Side-chain substitutions in a minibinder for a bacterial DUF4154 protein

The surface that this binder covers on its target, a bacterial DUF4154 domain-containing protein, consists of several β-strands, an adjoining loop and one face of a helix. The 74-residue minibinder pairs its fourth strand with a target strand and lays its own helix across the neighbouring surface.

Target sequence: MKTPYPLLVLFSLLFVTGCQTTEPSHFASIFVEAPESSSRIMRKNVTLPVSGITIPILGKELTLAEDLLNTEVVETGEPDLRVVSLLVQLNRTAAAMIMDVTRQARGKHLVLVINDEAVGIMPIEDRVVDGNLFFFVERKGKNSKEAALEISRELNRSILLIRQLEDKK

Starting binder sequence: MEYLSTIPIEHDGFIGRVEVTRDGDDIVLRVYDEDGDLFFKVIIINDLPKSDDELLAIVRNLLPEVRRRRAARR

All structures and outcomes here are computed, and none is confirmed by experiment. Each mutant is made from the baseline, the best design up to that point, and is compared with it.

The first mutant has threonine in place of Ile45, a loop residue just beyond the binder's fourth strand that rests against target Arg153. With this substitution, binding would probably be greatly improved. Thr45 keeps that contact and hydrogen bonds to target Ser152 and Asn156, while binder Asn46 gains a hydrogen bond to target Asn70. A small hydroxyl-bearing side chain seems to suit this polar helix face better than a hydrocarbon does. Thr45 enters the baseline.

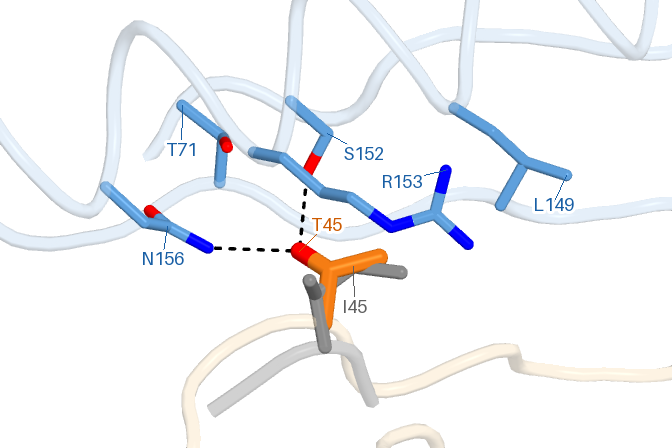
Threonine (orange) in place of Ile45 (gray), with target residues including Ser152, Arg153 and Asn156 in blue. Dashes in these pictures mark polar contacts in a single prediction; a bond that most other predictions lack is treated as absent in the text.

Next comes phenylalanine in place of Lys41, a fourth-strand residue that lies near target Lys145 and holds target Glu75 through backbone pairing and a salt bridge. Predicted affinity goes down sharply. Phe41 hardly reaches Glu75, and the binder helix loses contacts with target Leu87 and Phe134. The ring probably costs both the charge attraction and the local strand pairing, so Lys41 stays.

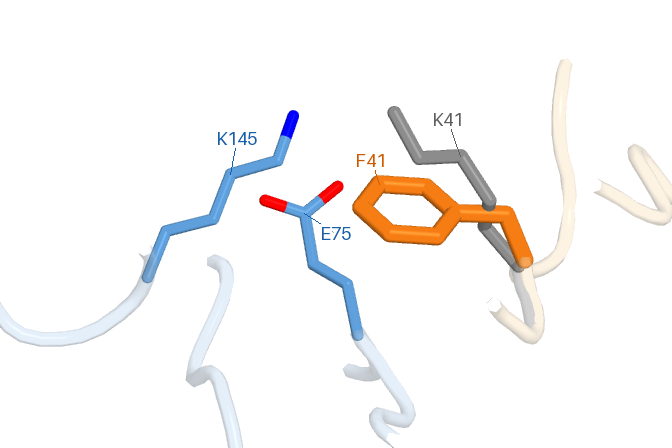
Phenylalanine in place of Lys41, beside target Glu75 and Lys145.

Threonine in place of Asn46 alters a loop residue that hydrogen bonds to target Asn70 and touches target Asn156. The computed consequence for complex formation is a loss. Thr46 retains only the Asn156 contact, suggesting that it cannot reach Asn70 as the amide does. A salt bridge from binder Arg68 to target Glu125 also disappears.

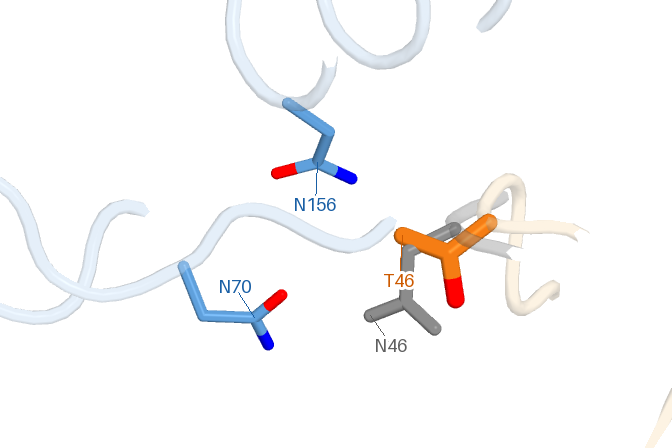
Threonine in place of Asn46, with target Asn70 and Asn156.

In the binder helix, valine replaces Arg69, which hydrogen bonds to target Ser85 and lies against target Phe134. Compared with the baseline, this mutant is predicted to bind more weakly. Val69 makes no consistent contact with the target, probably because it is too short to span the gap.

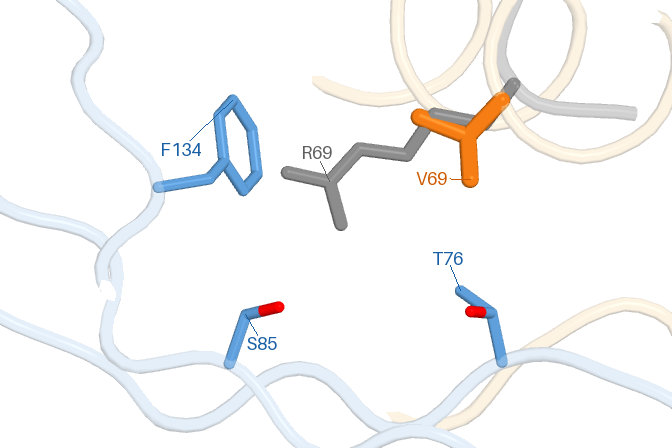
Valine in place of Arg69, with target Thr76, Ser85 and Phe134.

One turn farther along, glutamine takes the place of Arg73, which only grazes target Val83. Binding would probably be improved. Gln73 settles against target Gly77 and hydrogen bonds to the backbone of target Glu78 and Leu81. Binder Leu38 and Arg70 add contacts with the same loop, whose exposed backbone appears well matched to a neutral amide. Gln73 is carried forward.

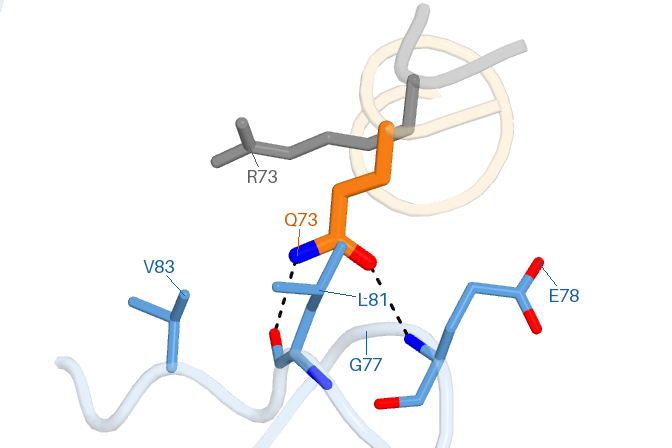
Glutamine in place of Arg73, with target Gly77, Glu78, Leu81 and Val83.

Glutamine in place of Arg74 changes the binder's terminal residue, which has only a marginal contact with target Glu78. Predicted affinity stays about the same. Gln74 hydrogen bonds to Glu78, and binder Gln73 also comes to touch it, but contacts at a presumably mobile chain end may be worth little. The baseline keeps Arg74.

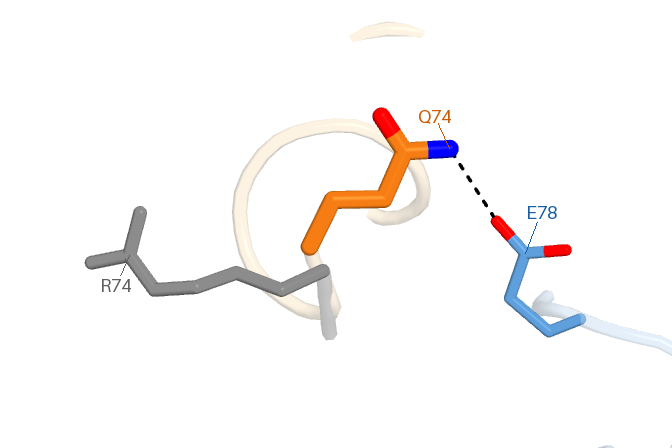
Glutamine in place of Arg74, beside target Glu78.

Another mutant has histidine in place of Asn61, a helix residue that hydrogen bonds to target Asn132. The modelled result is weaker binding. His61 still bonds to Asn132, so the contacts do not explain the difference.

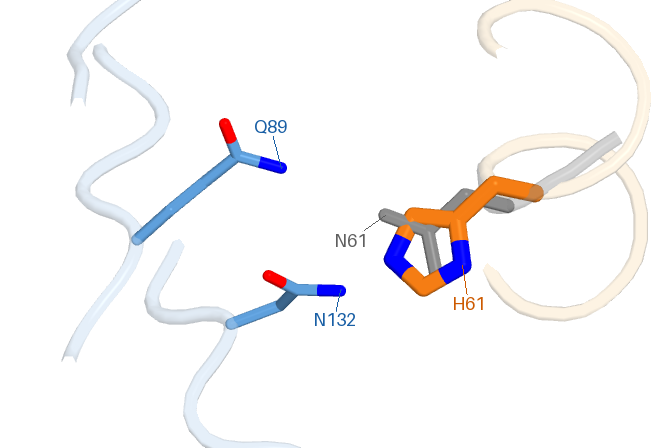
Histidine in place of Asn61, with target Gln89 and Asn132.

On the fourth strand, leucine replaces Phe40, which sits against target Thr76. The substitution is predicted to reduce affinity. Leu40 merely brushes target Val74, Glu75 and Thr76, suggesting that the broad aromatic ring fills space that the smaller side chain leaves open.

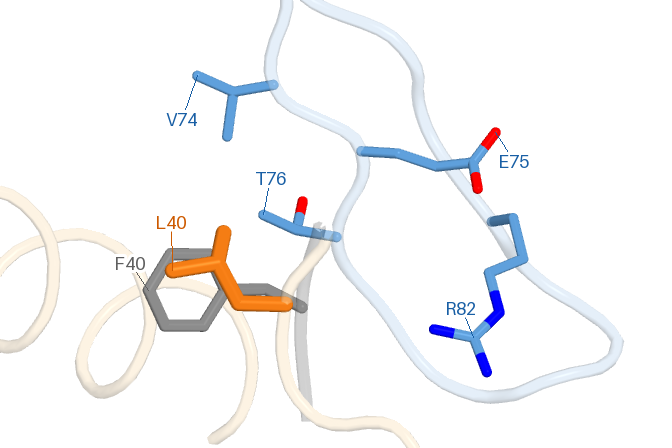
Leucine in place of Phe40, with target Val74, Glu75, Thr76 and Arg82.

Methionine in place of Ile43 changes a strand residue that pairs with the backbone of target Val73 and contacts both Val73 and target Leu149. Binding would probably be little affected. Met43 preserves all these interactions, so this hydrophobic patch seems to accept either a branched or a flexible nonpolar side chain. Ile43 is retained.

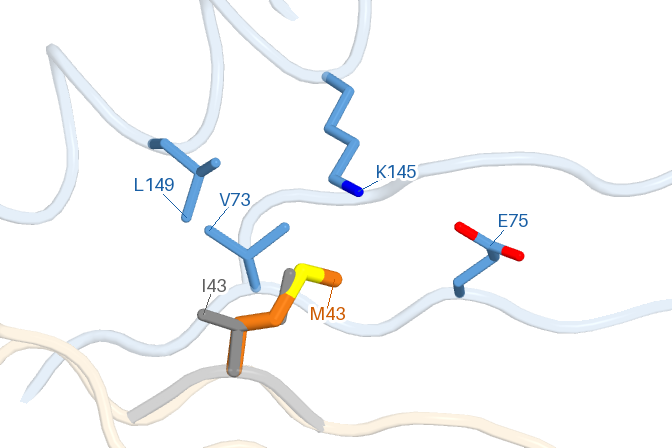
Methionine in place of Ile43, with target residues including Val73 and Leu149.

Histidine in place of Lys41 revisits the strand residue that forms a salt bridge with target Glu75. Predicted affinity goes down. His41 keeps the backbone pairing and hydrogen bonds to Glu75, and binder Leu62 gains contact with target Val74, but the salt bridge is gone. A positive charge therefore seems useful here: mostly neutral histidine gives it up, whereas phenylalanine gives up the pairing too and fares worse still.

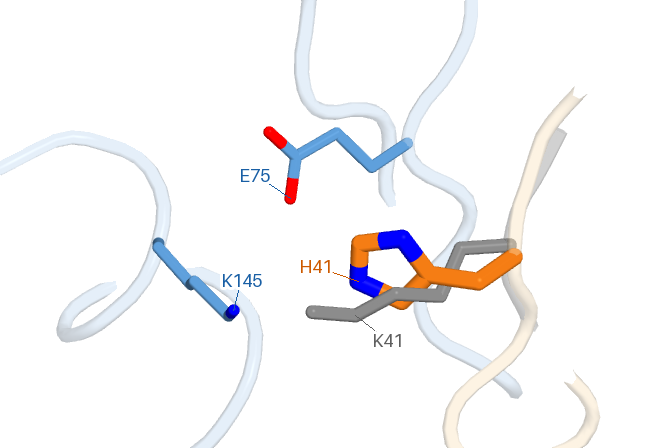
Histidine in place of Lys41, beside target Glu75 and Lys145.

In the loop before the fourth strand, glutamine replaces Leu38, which leans on target Arg82 and hydrogen bonds to it through the binder backbone. The calculation shows no clear difference in binding. Gln38 scarcely meets Arg82, which suggests that these contacts contribute little. Leu38 remains.

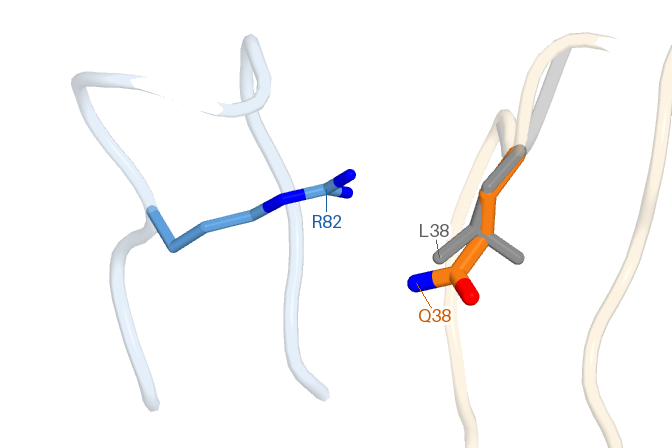
Glutamine in place of Leu38, beside target Arg82.

Leucine in place of Glu65 changes a helix residue that lies against target Phe134. Relative to the baseline, it is predicted to reduce affinity greatly. Leu65 touches target Asn132 as well as Phe134, but binder Leu62 loses Phe134, and binder Gln73 loses its hold on target Gly77 and the Glu78 backbone. The branched side chain may shift the helix, so that a local contact comes at the expense of others on either side.

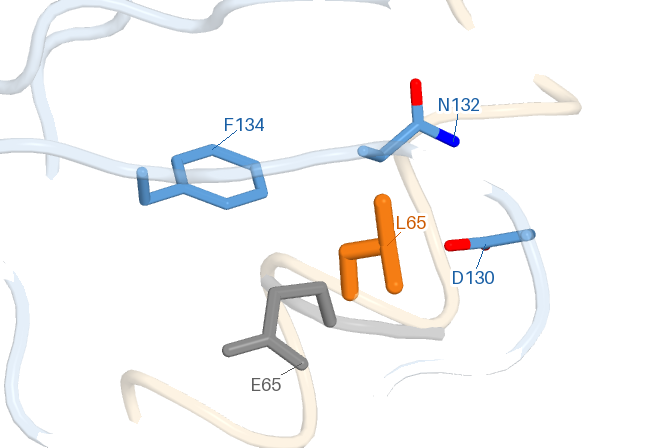
Leucine in place of Glu65, with target Asp130, Asn132 and Phe134.

On the binder's third strand, serine replaces Asp26, the salt-bridge partner of target Arg153. Binding would probably be much as before. Ser26 hydrogen bonds to Arg153, and the negative charge at this position appears dispensable. The substitution is not adopted.

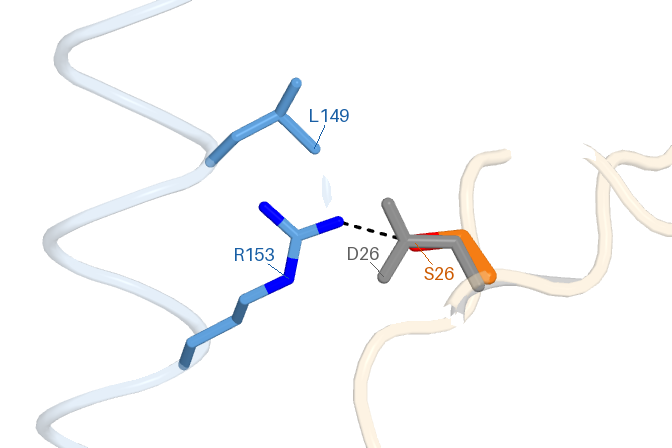
Serine in place of Asp26, with target Leu149 and Arg153.

Leucine in place of Thr45 alters the loop residue that hydrogen bonds to target Ser152 and Asn156. Predicted affinity falls steeply. The binder cannot be placed reliably on the target, so the new contacts are unknown. Since isoleucine also ranks far below threonine, this site probably favors a small polar side chain over a larger nonpolar one.

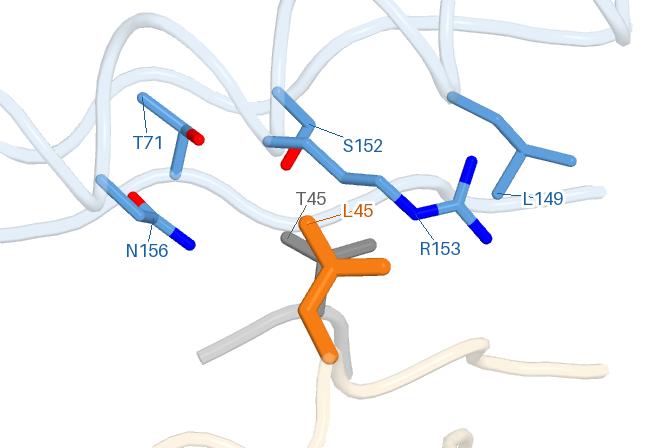
Leucine in place of Thr45, with target residues including Ser152, Arg153 and Asn156.

Leucine in place of Asp26 puts a hydrocarbon at the third-strand position that pairs its charge with target Arg153. The computed effect on binding is negligible. Leu26 only skims target Leu149 and Arg153, while binder Asp25 takes up a salt bridge with the arginine. That neighbour may compensate, though the serine mutant also suggests an undemanding position. Asp26 stays.

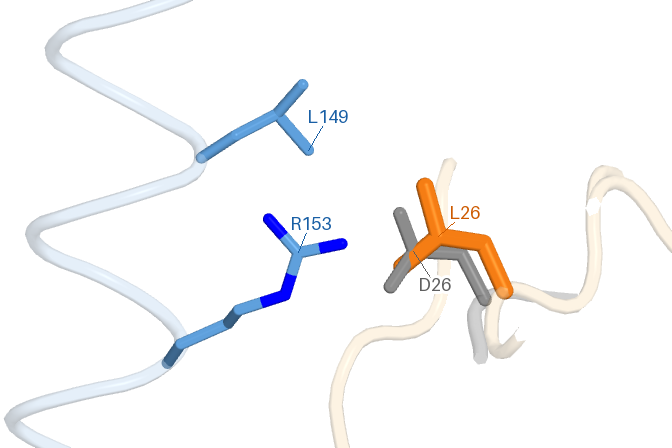
Leucine in place of Asp26, with target Leu149 and Arg153.

Phenylalanine in place of Arg69 returns to the helix residue that contacts target Ser85 and Phe134. This substitution is predicted to preserve affinity. Phe69 lies against target Thr76, Gly77 and Val83 instead, while binder Leu38 loses its packing against target Arg82. Taken with the valine mutant, this implies that reach matters more than charge here. The baseline keeps Arg69.

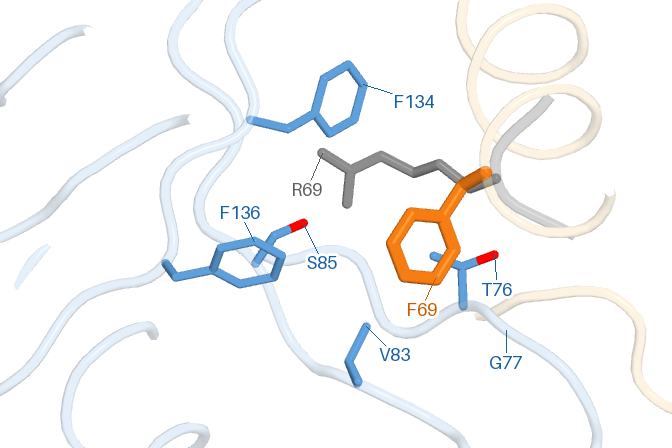
Phenylalanine in place of Arg69, with target residues including Thr76, Gly77, Val83, Ser85 and Phe134.

Alanine in place of Val66 shortens a helix side chain that rests on target Thr76. Binding would probably be greatly improved. Ala66 itself makes little contact with Thr76, but binder Leu62 now reaches target Val74, and binder Arg69 trades target Ser85 and Phe134 for Gly77 and Val83. Removing bulk may let the helix seat more closely. Ala66 joins the baseline.

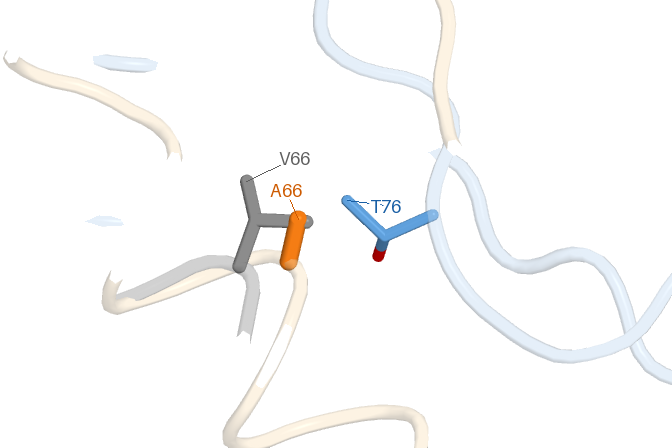
Alanine in place of Val66, beside target Thr76.

The best design of the series thus carries Thr45, Ala66 and Gln73. Its interface is modelled with confidence, and its predicted binding ranks far above that of the starting binder.

Final binder sequence: MEYLSTIPIEHDGFIGRVEVTRDGDDIVLRVYDEDGDLFFKVIITNDLPKSDDELLAIVRNLLPEARRRRAAQR

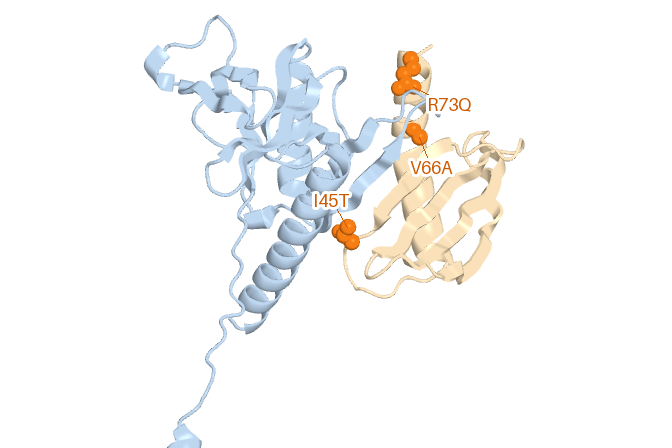
The whole final complex, with the target in pale blue, the binder in pale orange and the substituted side chains as orange spheres.

Against this target, the predictions favor a binder strand that pairs with target Val73 and Glu75, bearing an aromatic ring at binder position 40, lysine at 41 and a nonpolar side chain at 43. Just beyond it, they favor threonine at 45 for target Ser152 and Asn156, and asparagine at 46 for target Asn70. The binder helix does best with asparagine at 61, glutamate at 65, a small residue at 66, a long or large one at 69, and glutamine at 73 to engage the backbone of the target loop. Binder positions 26, 38 and 74 tolerate the substitutions tried. The changes to avoid, by prediction, are bulky hydrocarbons at 45, uncharged rings at 41, leucine at 40 or 65, threonine at 46, histidine at 61 and a short side chain at 69.